How can a binder cover a patch of exposed hydrophobic side chains while also accommodating the charged residues around it? That is the problem posed by this site on a DUF3343 domain-containing protein from a Deltaproteobacteria bacterium.

The target sequence is: MKEKGKRATERPRLMETCDRLKSVLLLESIHQVIRVEKLLKARGLRIDLIPIPREISSDCGMAVELPLDAETEALRILEENRIPVRDLYVRDSRGTFQQRRP

We start from this 93-residue minibinder: PLQLVQIILDIIMESDDEREMEALLPLLKGLEREVDREIRRQRREIRRGKGDSRAVAIMLEILEDEKHLIRVMIRFARRRIEYLRRRRRRRSP

Structure prediction before any mutation:
Amino acid sequence: MKEKGKRATERPRLMETCDRLKSVLLLESIHQVIRVEKLLKARGLRIDLIPIPREISSDCGMAVELPLDAETEALRILEENRIPVRDLYVRDSRGTFQQRRP
Amino acid sequence: PLQLVQIILDIIMESDDEREMEALLPLLKGLEREVDREIRRQRREIRRGKGDSRAVAIMLEILEDEKHLIRVMIRFARRRIEYLRRRRRRRSP
Repeated sequence: MKEKGKRATERPRLMETCDRLKSVLLLESIHQVIRVEKLLKARGLRIDLIPIPREISSDCGMAVELPLDAETEALRILEENRIPVRDLYVRDSRGTFQQRRP
Repeated sequence: PLQLVQIILDIIMESDDEREMEALLPLLKGLEREVDREIRRQRREIRRGKGDSRAVAIMLEILEDEKHLIRVMIRFARRRIEYLRRRRRRRSP
């Protein structure tokens, strides 16, 4: 039997790579950060609060980080609840932030 | 208060002073205890059936959010302290 757990090294690593990529949502206020955290967690999404990375903004504050594969559902939930997204970034595999359209 | 949150986040993100960061933790824990005391005070007012229960409920929501933010900042500060300690040890001869 192939020991490597069902060929973890042979199967498409794109899905594993996407799971390690992160989306970072900047919101208009800390109040909105808390609101978004509560909303997304209630919907079962895995999210974390992080300090706003200095690479993307000189503002002092918090941002919402989530796996890239949850980004589309998160944005849909925010739109349904009429929560504006100030900025959206993705940290790529090299650790560089790329701005995206929310 | 949001102004205090911004000041504390700025210290956490910018300080390379391990002792400054270690001194920050008891301050944050003190703030958390003060917010907890106020939450308990407000809950007692609800249980006693005081007249303006809507205002108390709004105040509780604000206080719980403030407590949550303080706890997040404590987590950030602990991670920063751990990072600074590991960095110092890697650079020690």

Binder helices 1 and 3 face the site. Each step makes several substitutions in the parent, the best design so far. Every structure and binding effect here is computed, and nothing has been measured.

## Step 1: L2 and R79

Binder L2 grazes target I30, and R79 grazes target D48. What follows from L2→I with R79→Y?

The variant ranks far worse, and the prediction cannot place it reliably. Tyrosine removes a positive charge near an acid, but such faint contacts hardly explain so large a drop.

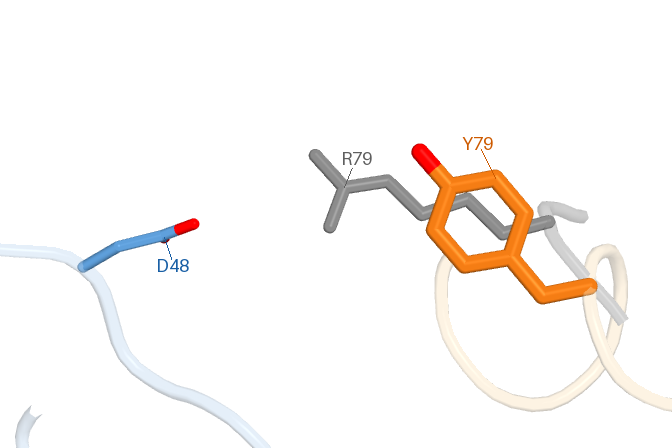
R79→Y beside target D48, with the old side chain gray, the new one orange and target residues blue. In every panel, a dashed line is a polar contact in that particular model; the text counts only contacts that most of the models share.

## Step 2: L69 and R75

On helix 3, L69 rests against target I30, I34 and M62, while R75 forms a salt bridge with target D48. How do L69→M and R75→Q fare?

Together they are predicted to impair binding. Methionine keeps the same partners, but Q75 loses the bridge, and binder E14 stops packing against target R54. The missing charge pair is a plausible cause.

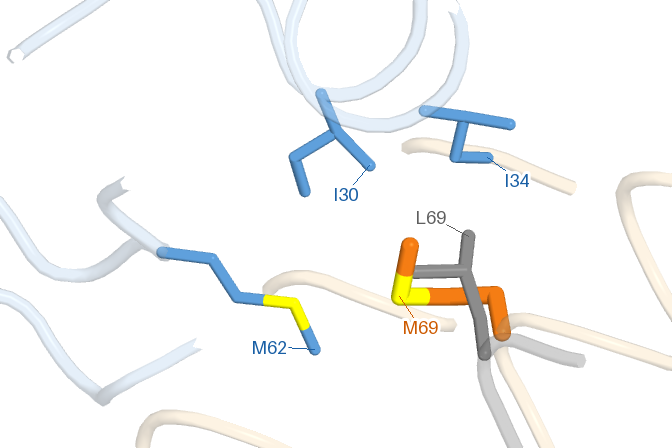
L69→M among target I30, I34 and M62.

## Step 3: M73 and F76

Binder M73 only brushes target M62, whereas F76 covers target strand residues L49, I50, P51 and M62. What if we make M73→W and F76→L?

We get a poorer predicted binder. L76 reaches only P51, W73 still just brushes M62, and binder V72 and E14 lose packing, although Q6 gains target C60. The new ring apparently cannot replace the old one's coverage.

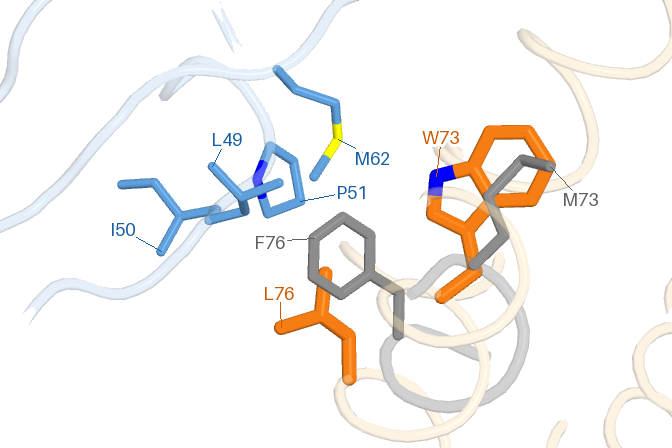
F76→L and M73→W with target L49, I50, P51 and M62.

## Step 4: L9 and E61

On helix 1, L9 lies against target G61 and M62; on helix 3, E61 scarcely reaches target K38. What would you expect of L9→F with E61→Y?

The pair scores far below the parent and yields no dependable bound arrangement. Phenylalanine may crowd the target backbone at G61, though tyrosine could also contribute.

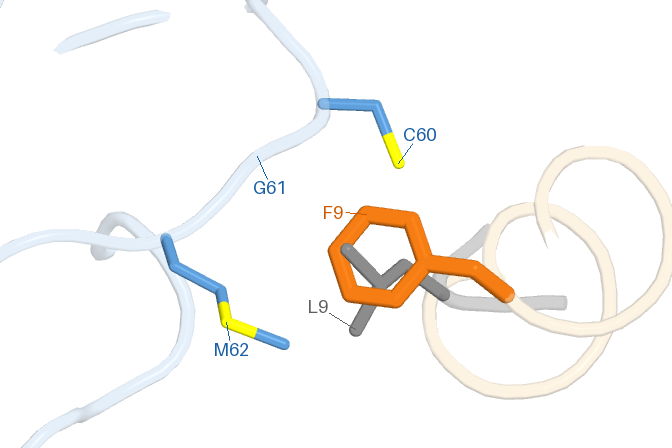
L9→F, laid onto the parent's pose, near target C60, G61 and M62.

## Step 5: Q6, L69 and F76

Binder Q6 skims target I30 and C60, L69 contacts target I30, I34 and M62, and F76 covers the strands. Where do Q6→N, L69→F and F76→H lead?

They give a much poorer predicted binder. N6 packs against C60, but F69 loses I34. H76 hydrogen-bonds to the target L49 backbone and keeps I50 and P51, giving up packing on L49 and M62. The lost hydrophobic contact probably outweighs the new bond.

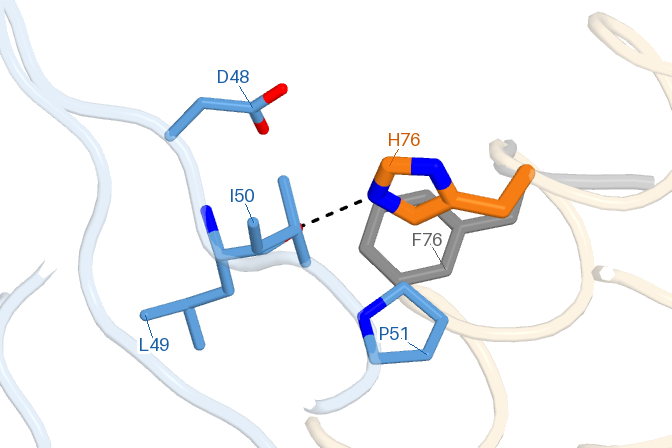
F76→H near target D48, L49, I50 and P51, with the parent laid onto the new pose.

## Step 6: V5, M13 and V72

Binder V5 grazes target I30, M13 meets target P51, and V72 sits on target L49 and M62. What do V5→M, M13→V and V72→W do?

The design ranks worse. M5 finds no steady partner, V13 keeps P51, and W72 adds I50, P51 and a hydrogen bond to the L49 backbone. Binder D65 and H68 also gain contacts, but L69 and F76 each lose one, and the R75 bridge breaks. Tryptophan may be displacing its neighbours.

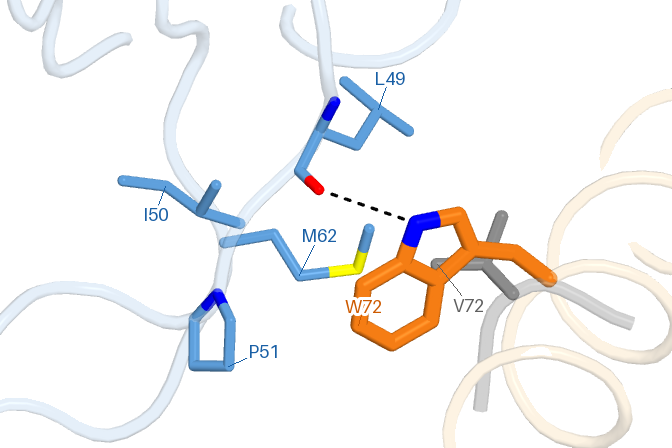
V72→W against target L49, I50, P51 and M62.

## Step 7: L9, E61 and M73

Binder L9 contacts target G61 and M62, while E61 and M73 lightly touch target K38 and M62, respectively. How does L9→F do alongside E61→N and M73→K?

The combination is predicted to be deleterious. F9 shifts to target P51, N61 has no lasting contact, and K73 stays marginal. Binder D10, M13 and L69 each lose a contact, suggesting that the ring disturbs how the helices sit.

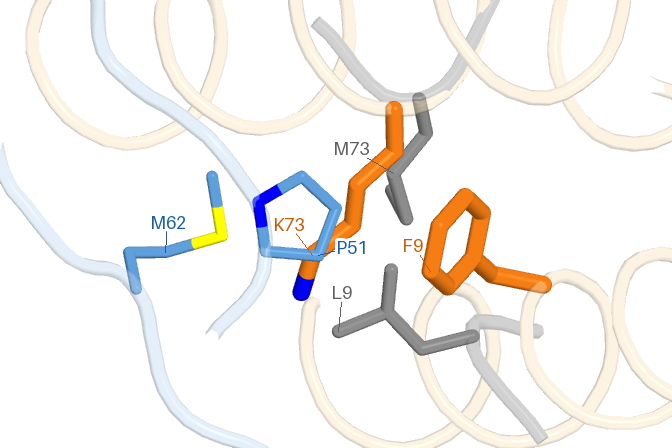
L9→F and M73→K near target P51 and M62, with the parent laid onto the new pose.

## Step 8: L2 and D10

On helix 1, L2 just reaches target I30, and D10 rests on target loop residue C60. What comes of L2→E with D10→G?

This is a better predicted binder, and it becomes the parent. E2 packs against I30 and hydrogen-bonds to its backbone, while G10 hardly touches C60 and binder L69 loses target I34. Glutamate may anchor the start of the helix, though removing aspartate could also spare the cost of burying a charge.

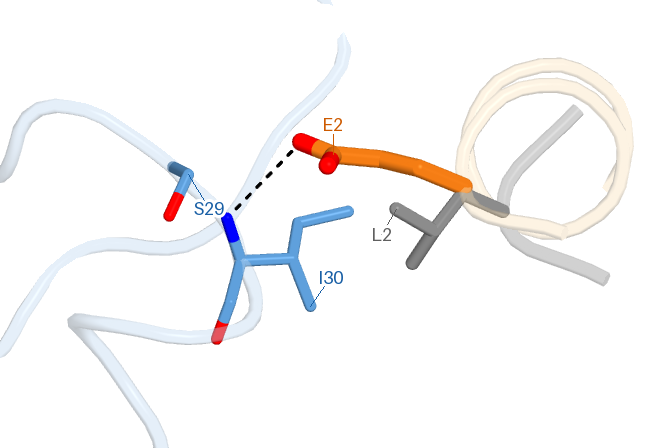
L2→E beside target S29 and I30.

## Step 9: V5, L9 and R75

In this parent, V5 leans on target I30, L9 meets target G61 and M62, and R75 pairs with target D48. What about V5→A, L9→F and R75→M?

The variant scores below the parent. A5 keeps I30, F9 contacts I30 and M62, and binder E2 gains target S29 and H31. However, M75 makes no bridge and binder L69 loses M62, losses that probably outweigh the gains.

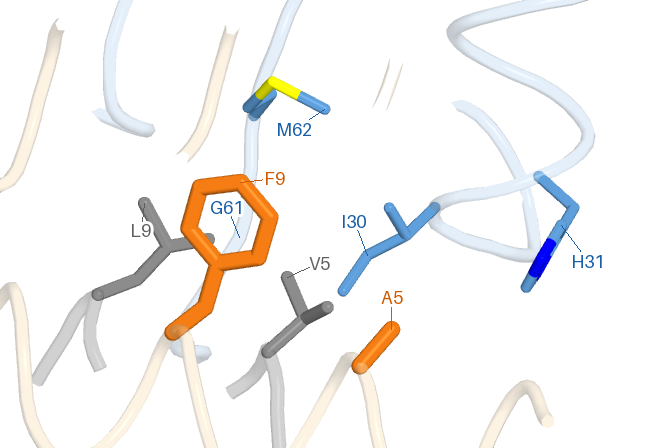
L9→F and V5→A with target I30, H31, G61 and M62.

## Step 10: M13, E14 and F76

Binder M13 touches target P51, E14 forms a salt bridge with target R54, and F76 spans four strand residues. How do M13→Y, E14→Q and F76→M compare?

They rank far worse. Y13 retains P51, but Q14 only grazes R54, and M76 holds just target I50 and P51. Losing both a charge pair and hydrophobic coverage is the likely reason.

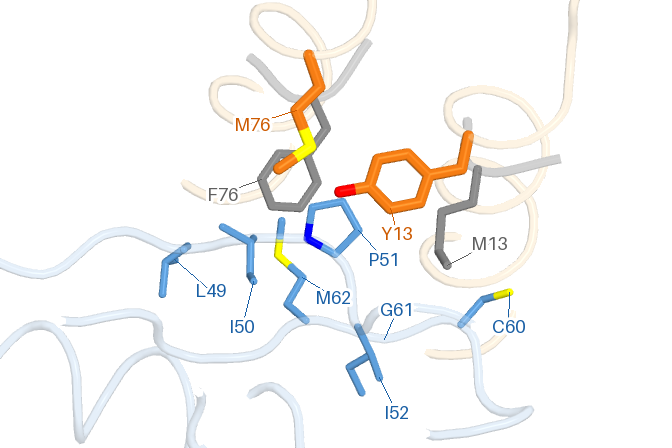
F76→M and M13→Y with target L49 to I52 and C60 to M62.

## Step 11: E2, E14 and L69

Binder E2 bonds to the target I30 backbone, E14 pairs with target R54, and L69 covers target I30 and M62. What happens with E2→Q, E14→D and L69→D?

They are predicted to impair binding severely, and no reliable placement emerges. Aspartate at 69 is the chief suspect, since a carboxylate gives up water for little return against nonpolar side chains.

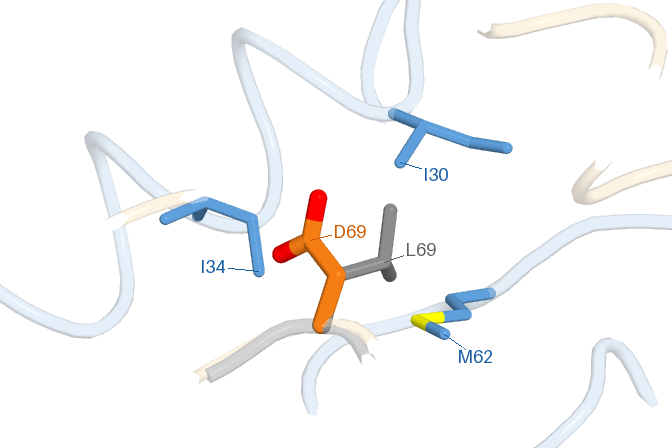
L69→D, laid onto the parent's pose, among target I30, I34 and M62.

## Step 12: L9, L69 and F76

Binder L9, L69 and F76 all converge on target M62. How does the site receive L9→K, L69→Y and F76→W?

The result is a far poorer predicted binder, with no trustworthy model of the complex. A charge and two larger side chains may be more than this hydrophobic centre can accommodate.

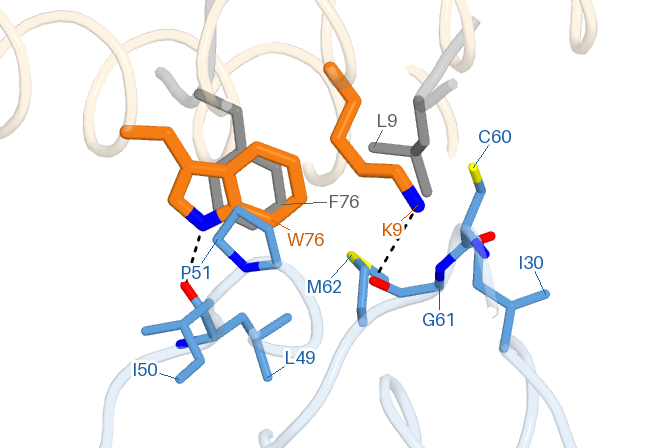
F76→W and L9→K with target I30, L49 to P51 and C60 to M62.

## Step 13: L9, E20 and I74

Binder L9 lies on target G61 and M62, while E20 in helix 2 and I74 in helix 3 have no steady target partner. What do you expect from L9→T, E20→G and I74→M?

The set is predicted to improve binding, and all three are carried forward. T9 contacts target P51 and G61, while G20 and M74 remain uninvolved at the interface. Binder E2, V5 and L69 gain target S29, M62 and I34, respectively. The smaller threonine may let the helices settle closer, though the other substitutions could act indirectly.

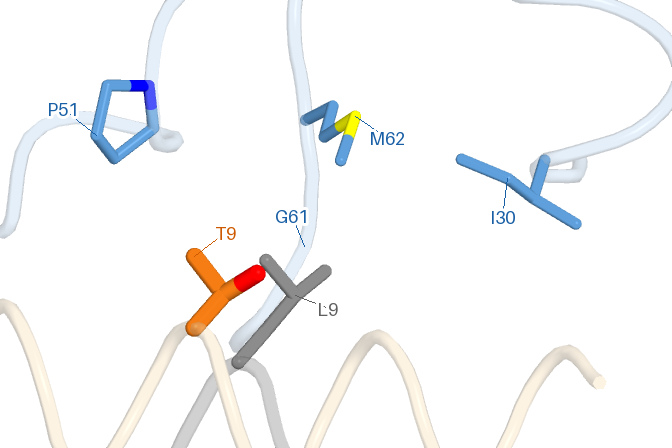
L9→T with target I30, P51, G61 and M62.

## Step 14: D65 and R79

Binder D65 touches target I34 and pairs with K38 on the same target helix, and R79 now bridges to target D48. What is the effect of D65→L with R79→Y?

The design scores far below its parent. L65 keeps I34, which binder H68 now also touches, but Y79 has no stable contact. Both salt bridges are gone, which probably explains the fall.

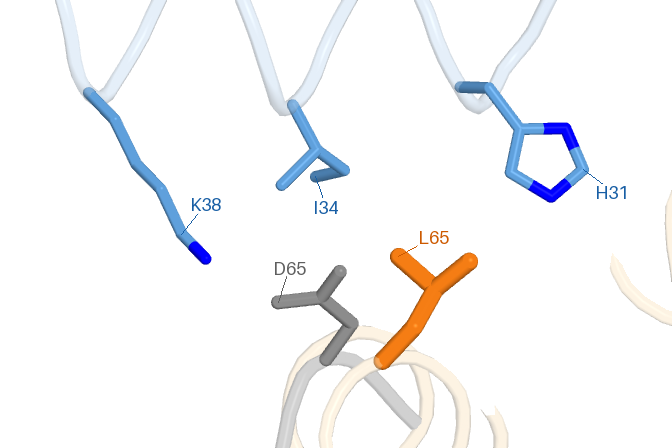
D65→L beside target H31, I34 and K38.

## Step 15: Q6, R80 and R91

Binder Q6 now rests on target C60, while R80 and R91 on helix 3 lack steady target contacts. Where do Q6→K, R80→K and R91→A leave us?

They are predicted to be roughly neutral, and the parent stays. K6 keeps C60, and K80 and A91 find no partners, so the interface seems little altered.

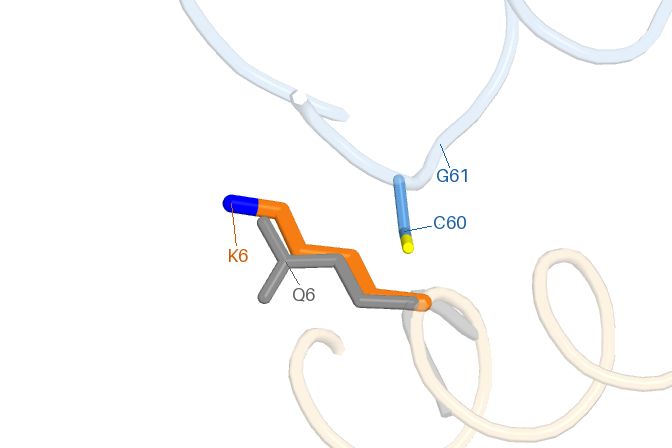
Q6→K near target C60 and G61.

## Step 16: R75 and F76

Binder R75 bridges to target D48, and F76 covers target L49, I50, P51 and M62. How do R75→A and F76→Q fare?

The variant ranks far worse. A75 loses the bridge, and Q76 hydrogen-bonds to the L49 backbone but packs only against P51. Binder T9 gains contacts, yet L69 and V72 lose M62, and E2 loses target S29. New hydrogen bonds seem a poor exchange for the ring and the charge.

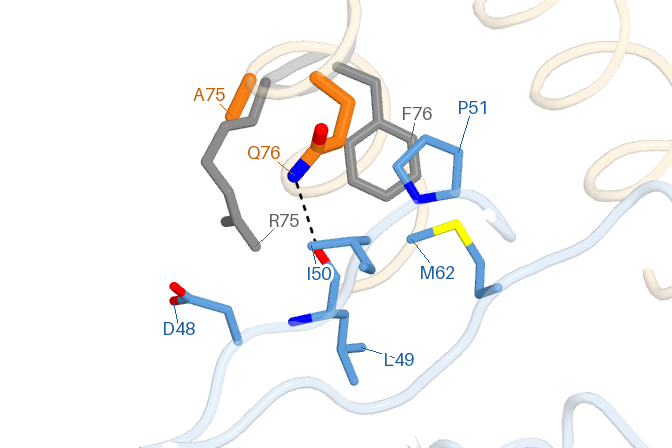
F76→Q and R75→A with target D48 to P51 and M62.

## What does this target want?

The best design comes from step 13 and ranks far better than the start. It carries L2→E, L9→T, D10→G, E20→G and I74→M.

Its sequence is: PEQLVQIITGIIMESDDERGMEALLPLLKGLEREVDREIRRQRREIRRGKGDSRAVAIMLEILEDEKHLIRVMMRFARRRIEYLRRRRRRRSP

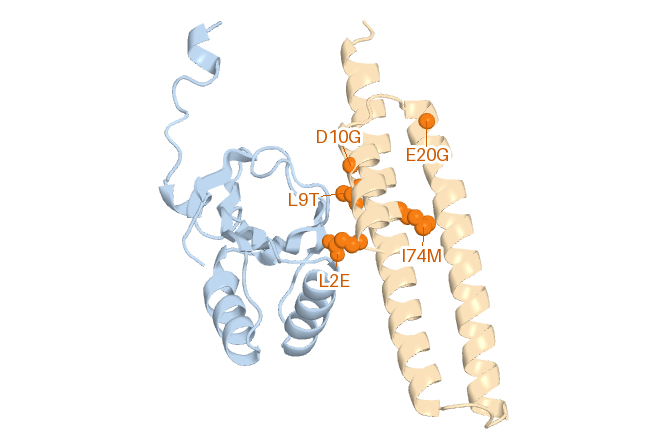
The final complex, with the target pale blue, the binder pale orange and side chains that differ from the start as orange spheres.

Since no substitution is tested alone, each preference is an inference. The predictions favor a hydrophobic centre on binder helix 3: phenylalanine at 76 and compact valine at 72 over the target strands, with leucine at 69 against target I30, I34 and M62. On helix 1 they favor a small residue such as threonine at 9 and glutamate at 2 by the target I30 backbone, with V5 and M13 adding nonpolar contact.

Around that centre they favor complementary charges: binder E14 with target R54, D65 with target K38, and R75 and R79 with target D48. Binder H68 also hydrogen-bonds to target E37, though it is never varied. The predictions argue against neutralizing the charge pairs, putting bulk or charge at 9 or 69, placing tryptophan at 72, or trading the F76 ring for a hydrogen bond.